# Antibody Fv replacements against an anti-sigma factor

Target, an anti-sigma factor from Actinomycetota: MSDRISLTIPARAQYTGVATLVLGGIGSRLDLPYERMDDLQLAVLSVLESGAEQEITVEVEAVAGQLRVSLGPLAEGSGSSQGLGRVLDPLVDSFESVQRGGREWLELELSC

Starting Fv, with heavy (HC) and light (LC) chains each numbered sequentially: VH: EVQLVQSGAEVKKPGASVKVSCKASGYIFIIYTIHWVRQAPGQGLEWIGGIFPFRRKTYYRRKFQGRVTMTADTSTSTVYMELSSLRSEDTAVYYCARALLIRPGVVDALEYWGQGTLVTVSS VL: DVQVTQSPSSLSASVGDRVTITCRSSQSLLDINGISLLSWYLHKPGKAPQLLIYDASNRASGVPDRFSGSGSGTDFTLTISSLQPEDFATYYCLQGLTIPATFGQGTKVEIK

Co-folded model of the target and the binder:
């Protein structure tokens, strides 16, 4: 298995229970501390809530004591909204809106 | 669209308990706090407490501590407020409301409100 | 607990009048980012409260331009630039920086 795990889900409220369950499984596979797993789940759900399109892809990679998370594609401008930034600030070490294939994505870093 | 729908009016005797429900829809339930606010006849608005379903953390105003319990059922996206040892001065309209954002240790502005639940405590 | 005092307790006004309501906090409401956690609500009998202003000066979605908020720290003002028939109501400020959150005692705006 590669050191990167990917999950794609429909961006609809009815899939939040499934999303939480699968993200918990990803966190376990990456040996995340319990508190980091909670922060990952909350961060992903917050991005889903604010940047929803038809689908969202979550890519998770553990590198040198950091967890890197890519989320997208997002509705244009949603990854840089002030409201989302206030939610993410206490959850992650840093975040940045980037362009991938002409679509907005959000890159997160969390300490492990 | 975000909606908060509360259970119907209740009539209780002093010393009883009441449990009011607040069913949420139209948003990801667990990532926002829900707060309870009441208004007694002729009085202003009073914040009772709040709950953050994701972390199952509750916050109560001191005067209600020991009499109020707030719970959340994530499978039904429903929050409950139970108030025990009811007194006549607990007669009020009880509202649930969802905060605008989640920020640790604060109560953000209350953007969406339930329709209110009249609780009458009569001797 | 943080005390929040509104002034006046009530007022009578005519359609078209400019109305100002003040809210004074016993402690500063500035958070670490310089945002004042004070919000304003409109409340009519038989209806749920409605959010008008958040973070002292930001108008909530769907709220008409005639409503504005100002102030920072401890002293705050809600202004209705030209009172309309639907604006006769009781207005409340709420501080949320410190738990327990506390409402002002309310200001009733009555038709003259």
């Amino acid at each position: 298995m590669s050191d990167r795990i990917s999950l794609t889900i429909p961006a609809r409220a009815q899939y939040t229970g499934v999303a939480t369950l699968v993200l918990g499984g990803i966190g376990s596979r990456l040996d995340l501390p319990y508190e980091r797993m909670d922060d990952l789940q909350l961060a992903v759900l917050s991005v889903l809530e604010s940047g929803a399109e038809q689908e969202i892809t979550v890519e998770v990679e553990a590198v040198a004591g950091q967890l890197r998370v890519s989320l997208g594609p997002l509705a244009e401008g949603s990854g840089s909204s002030q409201g989302l930034g206030r939610v993410l600030d206490p959850l992650v070490d840093s975040f940045e809106s980037v362009q991938r294939g002409g679509r907005e994505w959000l890159e997160l870093e969390l300490s492990c | 669209e975000v909606q908060l729908v509360q259970s119907g009016a209740e009539v209780k005797k002093p010393g009883a308990s009441v449990k009011v429900s607040c069913k949420a829809s139209g948003y990801i339930f667990i990532i926002y706090t829900i707060h309870w606010v009441r208004q007694a006849p002729g009085q202003g608005l009073e914040w009772i407490g709040g709950i953050f379903p994701f972390r199952r953390k509750t916050y109560y105003r001191r005067k209600f501590q020991g009499r109020v319990t707030m719970t959340a059922d994530t499978s039904t996206s429903t929050v409950y407020m139970e108030l025990s040892s009811l007194r006549s001065e607990d007669t009020a309209v009880y509202y649930c409301a969802r905060a605008l954002l989640i920020r640790p240790g604060v109560v953000d502005a209350l953007e969406y409100w339930g329709q209110g639940t009249l609780v009458t405590v009569s001797s | 607990d943080v005390q929040v005092t509104q002034s006046p307790s009530s007022l009578s006004a005519s359609v078209g009048d400019r109305v100002t309501i003040t809210c004074r906090s016993s402690q500063s409401l500035l958070d670490i980012n310089g945002i004042s956690l004070l919000s304003w609500y409109l409340h009519k009998p038989g209806k749920a409260p409605q959010l008008l202003i958040y973070d002292a000066s930001n108008r909530a979605s769907g709220v008409p331009d005639r409503f504005s908020g100002s102030g920072s720290g401890t002293d705050f003002t809600l202004t209705i630039s030209s009172l309309q028939p639907e604006d006769f109501a009781t207005y409340y400020c709420l501080q949320g920086l410190t738990i327990p959150a506390t409402f002002g005692q309310g200001t009733k705006v009555e038709i003259k």

All structures and binding effects here are computed predictions, not laboratory measurements.

## Leucine in place of HC Ile31

Problem: HC Ile31 rests against target Leu42, Leu45 and Glu49. Is predicted binding preserved with leucine here?

Solution: No, it is reduced. Leucine keeps Leu45 and Glu49 but misses Leu42. HC Ile28 also loses target Leu48, and HC Arg55 switches its salt bridge from target Asp39 to Asp38. Leucine and isoleucine are equal in size, so branching probably matters. The starting design remains the baseline.

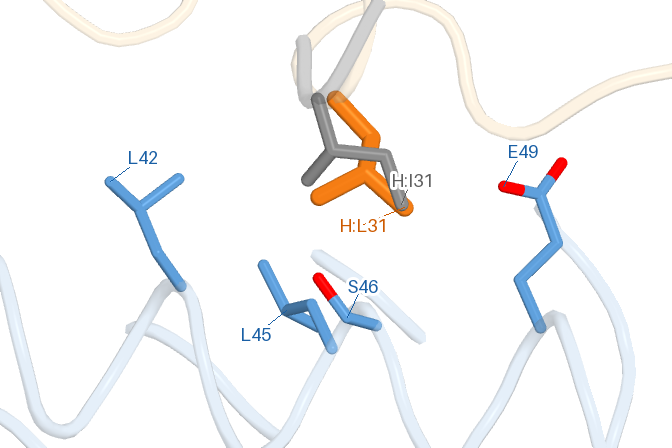
Leucine (orange) in place of HC Ile31 (gray), with target Leu42, Leu45, Ser46 and Glu49 (blue). Here and below, any dashes link polar atoms that lie close in one sampled model; a bond that most other predictions lack is treated as absent in the text.

## Leucine in place of HC Phe52

Problem: HC Phe52 contacts target Leu42. Is leucine here favourable or unfavourable for binding?

Solution: Strongly unfavourable, by prediction. The mutant cannot be placed reliably on the target, so its contacts are unknown. The broad ring may cover Leu42 in a way leucine cannot. Phe52 stays.

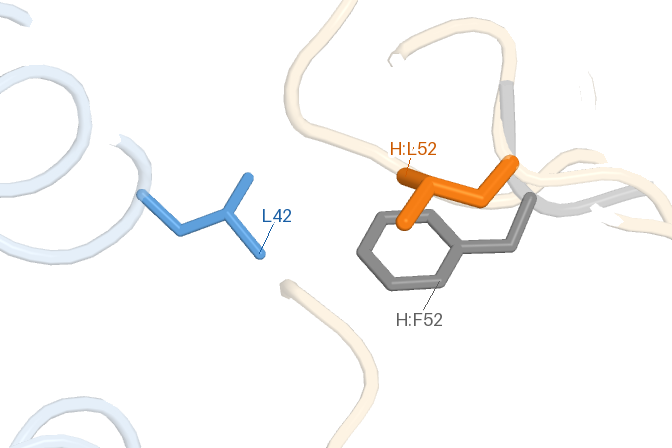
Leucine in place of HC Phe52, with target Leu42.

## Glutamate in place of HC Ile28

Problem: HC Ile28 touches target Thr16, Leu48 and Glu49, and its backbone hydrogen-bonds to Glu49. What is the expected affinity change with glutamate?

Solution: A large decrease, with no dependable binding geometry. A carboxylate probably suits neither nonpolar Leu48 nor negatively charged Glu49. The baseline stands.

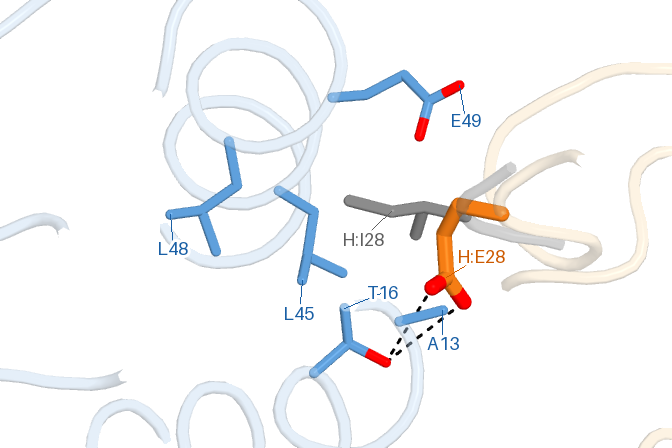
Glutamate in place of HC Ile28, with target Thr16, Leu48 and Glu49.

## Threonine in place of HC Ile28

Problem: If I instead introduce threonine where HC Ile28 meets target Thr16, Leu48 and Glu49, does predicted binding go down?

Solution: Yes, it drops. Threonine keeps the backbone bond and adds a hydrogen bond to Glu49, but the packing disappears, as does HC Tyr32's bond to Glu49. Both polar replacements suggest that this position needs nonpolar bulk. Ile28 stays.

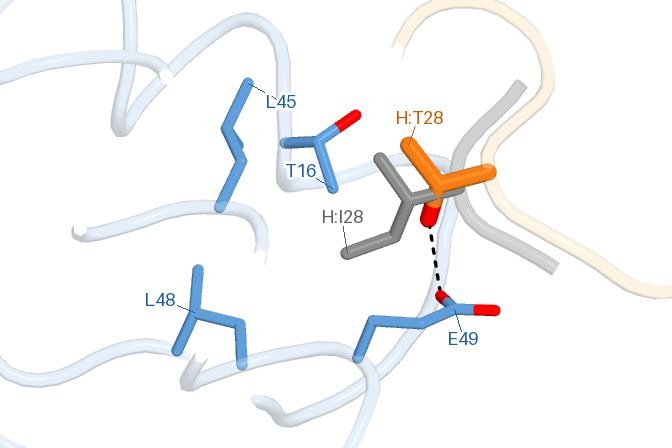
Threonine in place of HC Ile28, with target Thr16, Leu48 and Glu49.

## Tyrosine in place of LC Asn33

Problem: LC Asn33 has no consistent contact with the target. Should I expect tyrosine to boost binding?

Solution: Yes, a boost is predicted. Tyrosine lies against target Arg86 and hydrogen-bonds to Asp89, apparently spanning a gap that asparagine cannot. This mutant becomes the baseline.

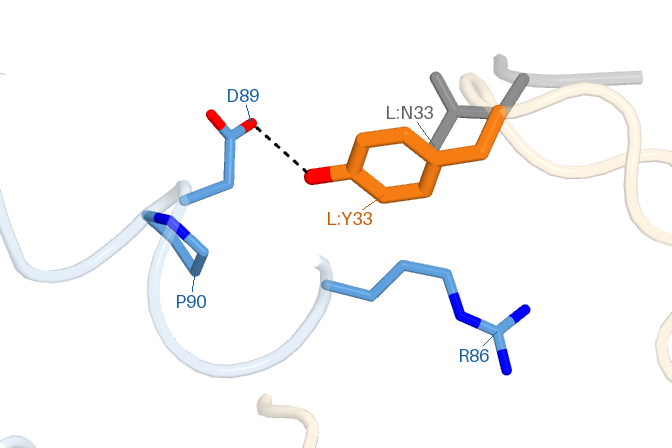
Tyrosine in place of LC Asn33, with target Arg86, Asp89 and Pro90.

## Alanine in place of HC Tyr27

Problem: HC Tyr27 only grazes target Ala13 and Glu49. Is predicted binding preserved with alanine?

Solution: No, it is reduced. Alanine grazes the same residues, so the contacts do not explain the loss. The ring may help shape the loop carrying HC Ile28 and Ile31. Tyr27 stays.

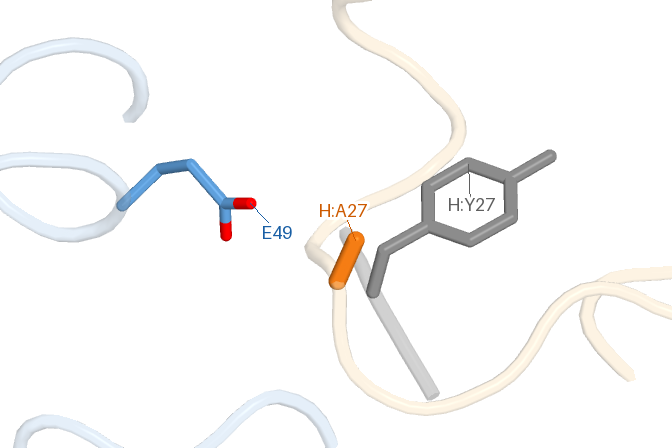
Alanine in place of HC Tyr27, with target Glu49.

## Phenylalanine in place of LC Ala60

Problem: LC Ala60 makes no lasting target contact. Is phenylalanine here favourable or unfavourable?

Solution: Neither; the prediction looks neutral. HC Arg103 gains contact with target Arg86, while HC Tyr32 loses its bond to target Glu49. The new ring finds no partner, probably because it sits too far away. The baseline is unchanged.

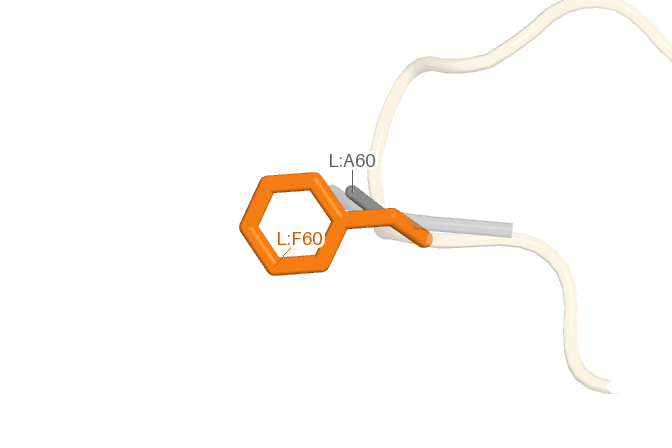
Phenylalanine in place of LC Ala60, with no target residue near enough to show.

## Histidine in place of HC Phe54, asparagine in place of HC Leu101, tyrosine in place of LC Ile35

Problem: HC Phe54 covers target Asp38, Gln41 and Leu42, HC Leu101 touches target Gly83, and LC Ile35 brushes target Arg86. What affinity change is expected from these replacements?

Solution: A decrease. His54 hydrogen-bonds to Asp38 but loses the packing, and Asn101 meets target Val87. Tyr35 contacts Arg86 and bonds to target Asp89, interactions that LC Tyr33 loses. New salt bridges elsewhere do not compensate. Lost packing or competing tyrosines could be responsible, but neither is isolated. The baseline stands.

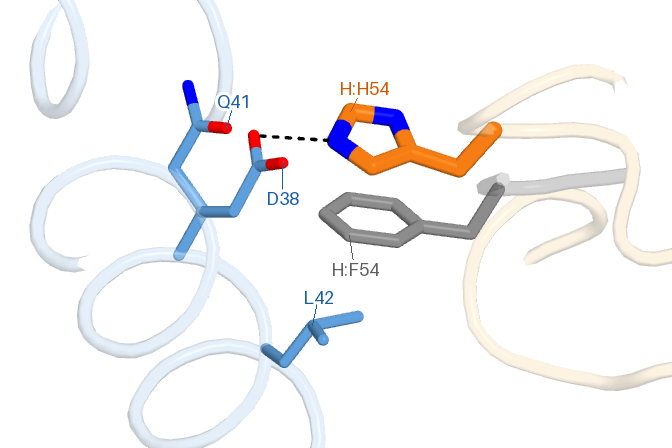
Histidine in place of HC Phe54, with target Asp38, Gln41 and Leu42.

## Valine in place of HC Ile31, leucine in place of HC Ile102, phenylalanine in place of LC Tyr33

Problem: HC Ile31 contacts target Leu42, Leu45 and Glu49, HC Ile102 meets target Val87, and LC Tyr33 engages target Arg86 and Asp89. If I introduce all three replacements, does predicted binding go down?

Solution: Yes, it drops sharply. Val31 keeps the same partners, Leu102 shifts to Leu42, and Phe33 retains Arg86 but lacks the hydroxyl for bonding to Asp89. That missing bond may contribute, though the effects cannot be separated. None is kept.

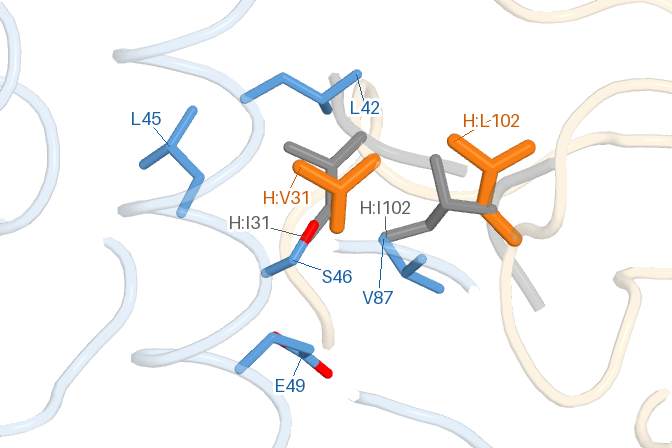
Valine in place of HC Ile31 and leucine in place of HC Ile102, with target Leu42, Leu45, Glu49 and Val87.

## Asparagine in place of HC Ala99, tryptophan in place of HC Ile102, tyrosine in place of LC Leu97

Problem: HC Ile102 touches target Val87, while HC Ala99 and LC Leu97 lack stable target contacts. Should I expect these replacements to boost binding?

Solution: Yes, a boost is predicted. Trp102 spreads across target Ser46, Glu49, Ser50, Leu84 and Val87, and hydrogen-bonds to the Ser46 backbone. Asn99 and Tyr97 gain no regular target partner but might reshape the loops, so tryptophan cannot take the credit alone. All three enter the baseline.

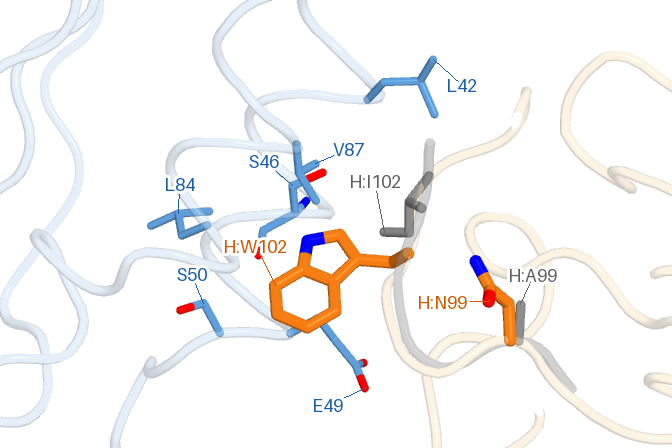
Tryptophan in place of HC Ile102 and asparagine in place of HC Ala99, with target Ser46, Glu49, Leu84 and Val87.

## Histidine in place of HC Phe54

Problem: HC Phe54 still covers target Asp38, Gln41 and Leu42. Is predicted binding preserved with histidine as the only replacement?

Solution: No, it is reduced. Histidine touches Gln41 and Leu42 and hydrogen-bonds to Asp38, while HC Trp102 loses its bond to target Ser46. The larger, less polar phenyl ring probably suits this patch better. Phe54 stays.

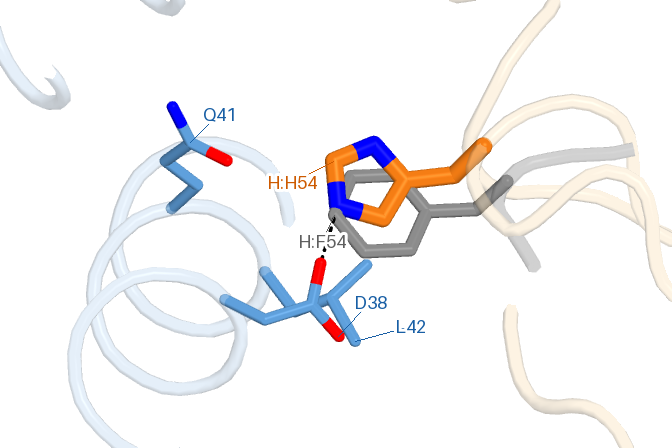
Histidine in place of HC Phe54, with target Asp38, Gln41 and Leu42.

## Tyrosine in place of HC Ile28, arginine in place of HC Phe54, glutamine in place of LC Leu37

Problem: HC Ile28 meets target Thr16, Leu48 and Glu49, HC Phe54 covers target Asp38, Gln41 and Leu42, and LC Leu37 skims target Arg86. What is this mutant's expected affinity change?

Solution: A large decrease. Tyr28 adds target Arg12 and Ala13, Arg54 forms a salt bridge with Asp38 and a hydrogen bond with Gln41, and Gln37 still skims Arg86. However, HC Trp102 loses target Ser46 and Glu49. The longer side chains may disturb the overall fit, though no single cause is established. The baseline stands.

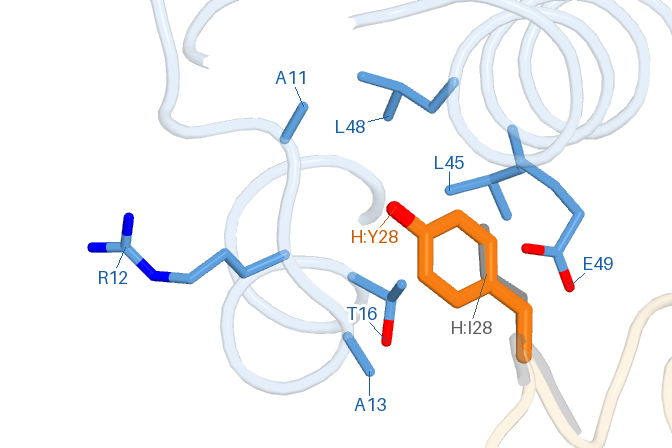
Tyrosine in place of HC Ile28, with target Arg12, Ala13, Thr16, Leu48 and Glu49.

## Leucine in place of HC Arg103

Problem: HC Arg103 sits near target Arg86, another positive charge. Is leucine here favourable or unfavourable?

Solution: Neither; it is predicted to be about neutral. Leucine contacts target Arg86 and Val87, while HC Trp102 trades target Ser46 and Glu49 for Leu42 and Leu91. Gains and losses may cancel. Arg103 stays.

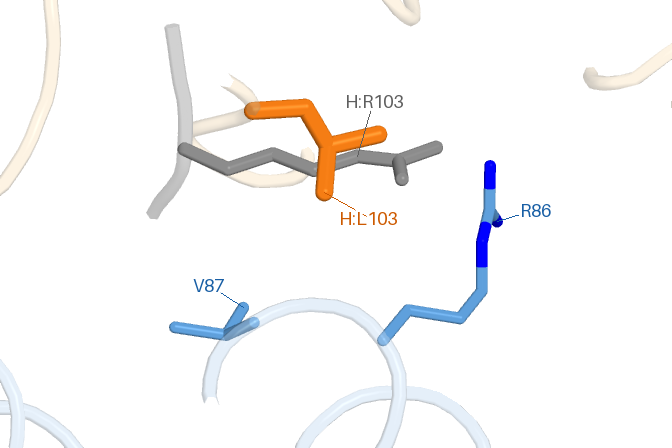
Leucine in place of HC Arg103, with target Arg86 and Val87.

## Tyrosine in place of HC Ile31, alanine in place of HC Arg55, leucine in place of HC Trp102

Problem: HC Ile31 touches target Leu45 and Glu49, HC Arg55 pairs with target Asp39, and HC Trp102 covers the patch around target Ser46 and Val87. If I replace all three, does predicted binding go down?

Solution: Yes, it drops steeply, and no trustworthy arrangement emerges. Crowding at position 31 or the lost salt bridge could contribute, but the cause is unresolved. None is kept.

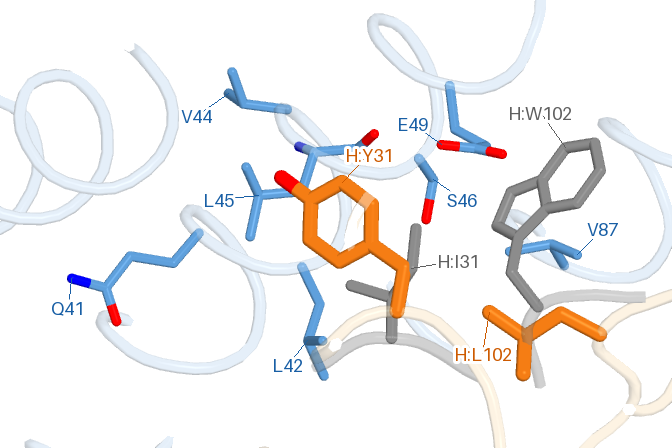
Leucine in place of HC Trp102 and tyrosine in place of HC Ile31, overlaid on the baseline pose, with target Leu45, Ser46, Glu49 and Val87.

## Glycine in place of HC Trp102

Problem: HC Trp102 bonds to target Ser46 and also contacts Glu49, Ser50, Leu84 and Val87. Should I expect glycine to boost binding?

Solution: Yes, a boost is predicted. Glycine scarcely reaches Ser46 and Val87, and HC Arg55 loses its bridge to target Asp39, so the contacts do not explain the gain. Glycine may relieve crowding or let the loop bend more easily. This mutant becomes the baseline.

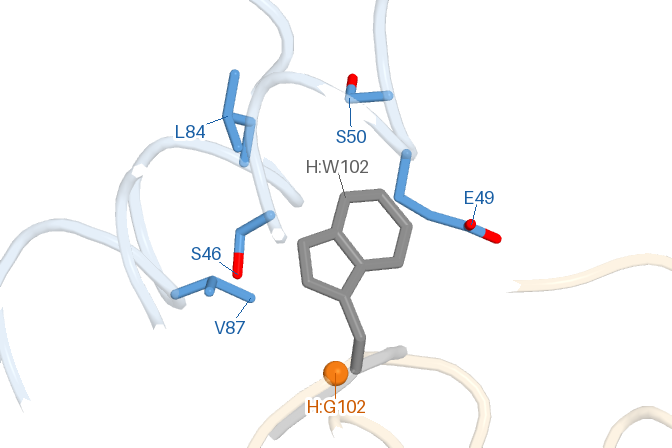
Glycine in place of HC Trp102, with target Ser46, Glu49, Leu84 and Val87.

## Glutamate in place of LC Ile35

Problem: LC Ile35 now leans on target Arg86. Is predicted binding preserved with glutamate?

Solution: Yes, essentially preserved. Glutamate hydrogen-bonds to target Gln82 rather than pairing with Arg86, apparently an even trade. Ile35 stays.

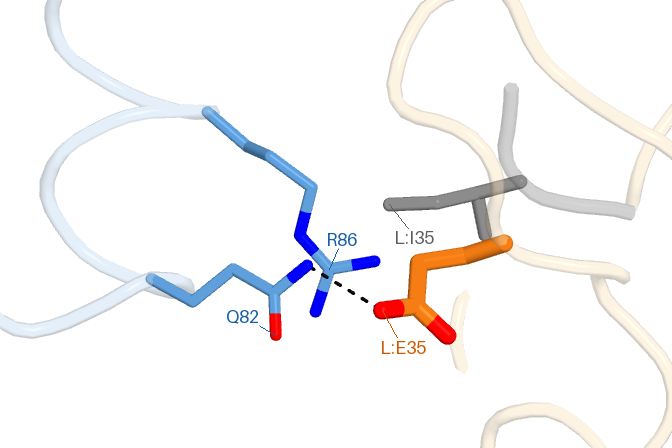
Glutamate in place of LC Ile35, with target Gln82 and Arg86.

## Tyrosine in place of HC Arg103

Problem: HC Arg103 remains near the like charge of target Arg86. Is tyrosine here favourable or unfavourable?

Solution: Strongly unfavourable, by prediction. Tyrosine contacts target Val87 and Pro90, and HC Arg55 regains target Asp39, neither of which explains the loss. Since leucine is tolerated, albeit in an earlier baseline, the rigid ring may distort the loop. Arg103 stays.

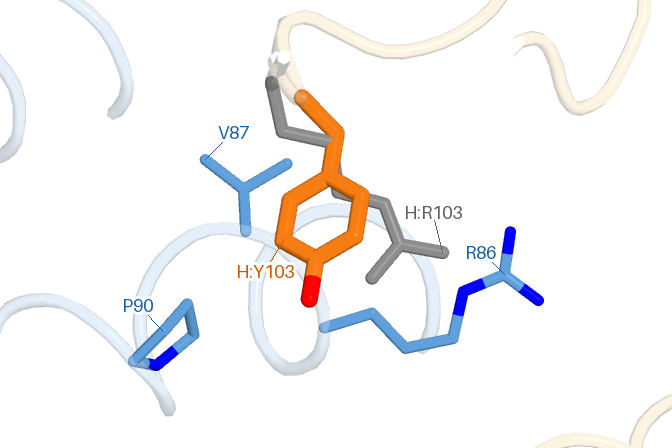
Tyrosine in place of HC Arg103, with target Arg86, Val87 and Pro90.

## The final design and the target's preferences

The best design carries HC Asn99, HC Gly102, LC Tyr33 and LC Tyr97. It is predicted to bind far better than the start, with a confidently modelled interface.

Final sequence: VH: EVQLVQSGAEVKKPGASVKVSCKASGYIFIIYTIHWVRQAPGQGLEWIGGIFPFRRKTYYRRKFQGRVTMTADTSTSTVYMELSSLRSEDTAVYYCARNLLGRPGVVDALEYWGQGTLVTVSS VL: DVQVTQSPSSLSASVGDRVTITCRSSQSLLDIYGISLLSWYLHKPGKAPQLLIYDASNRASGVPDRFSGSGSGTDFTLTISSLQPEDFATYYCLQGYTIPATFGQGTKVEIK

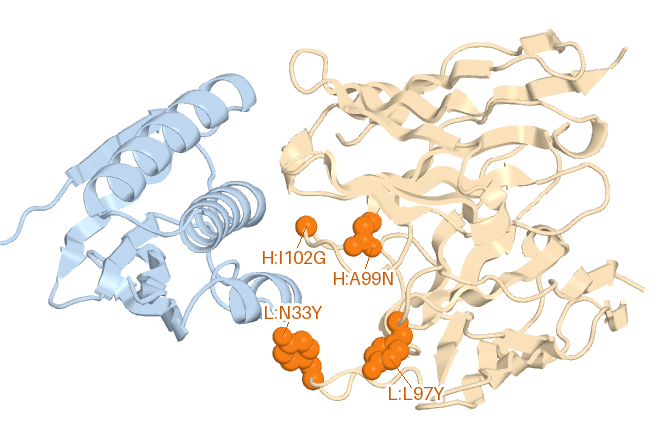
The final complex, with the target pale blue, the binder pale orange and changed side chains as orange spheres.

The predictions favour closely fitting nonpolar side chains along the target's helical Leu42, Leu45 and Leu48: isoleucine at HC 28 and 31, and phenylalanine at HC 52 and 54. They also favour keeping HC Tyr27 despite its marginal contact.

Around target Arg86 and Asp89, they favour tyrosine at LC 33, which offers both a ring and a hydroxyl. HC Asp108 and LC Asp55 form salt bridges with Arg86, although neither is varied. At HC 102, glycine is preferred to tryptophan, so more contact need not mean better predicted binding.

The predictions argue against polar replacements at HC 28 and 54, leucine at HC 31 or 52, and tyrosine at HC 103.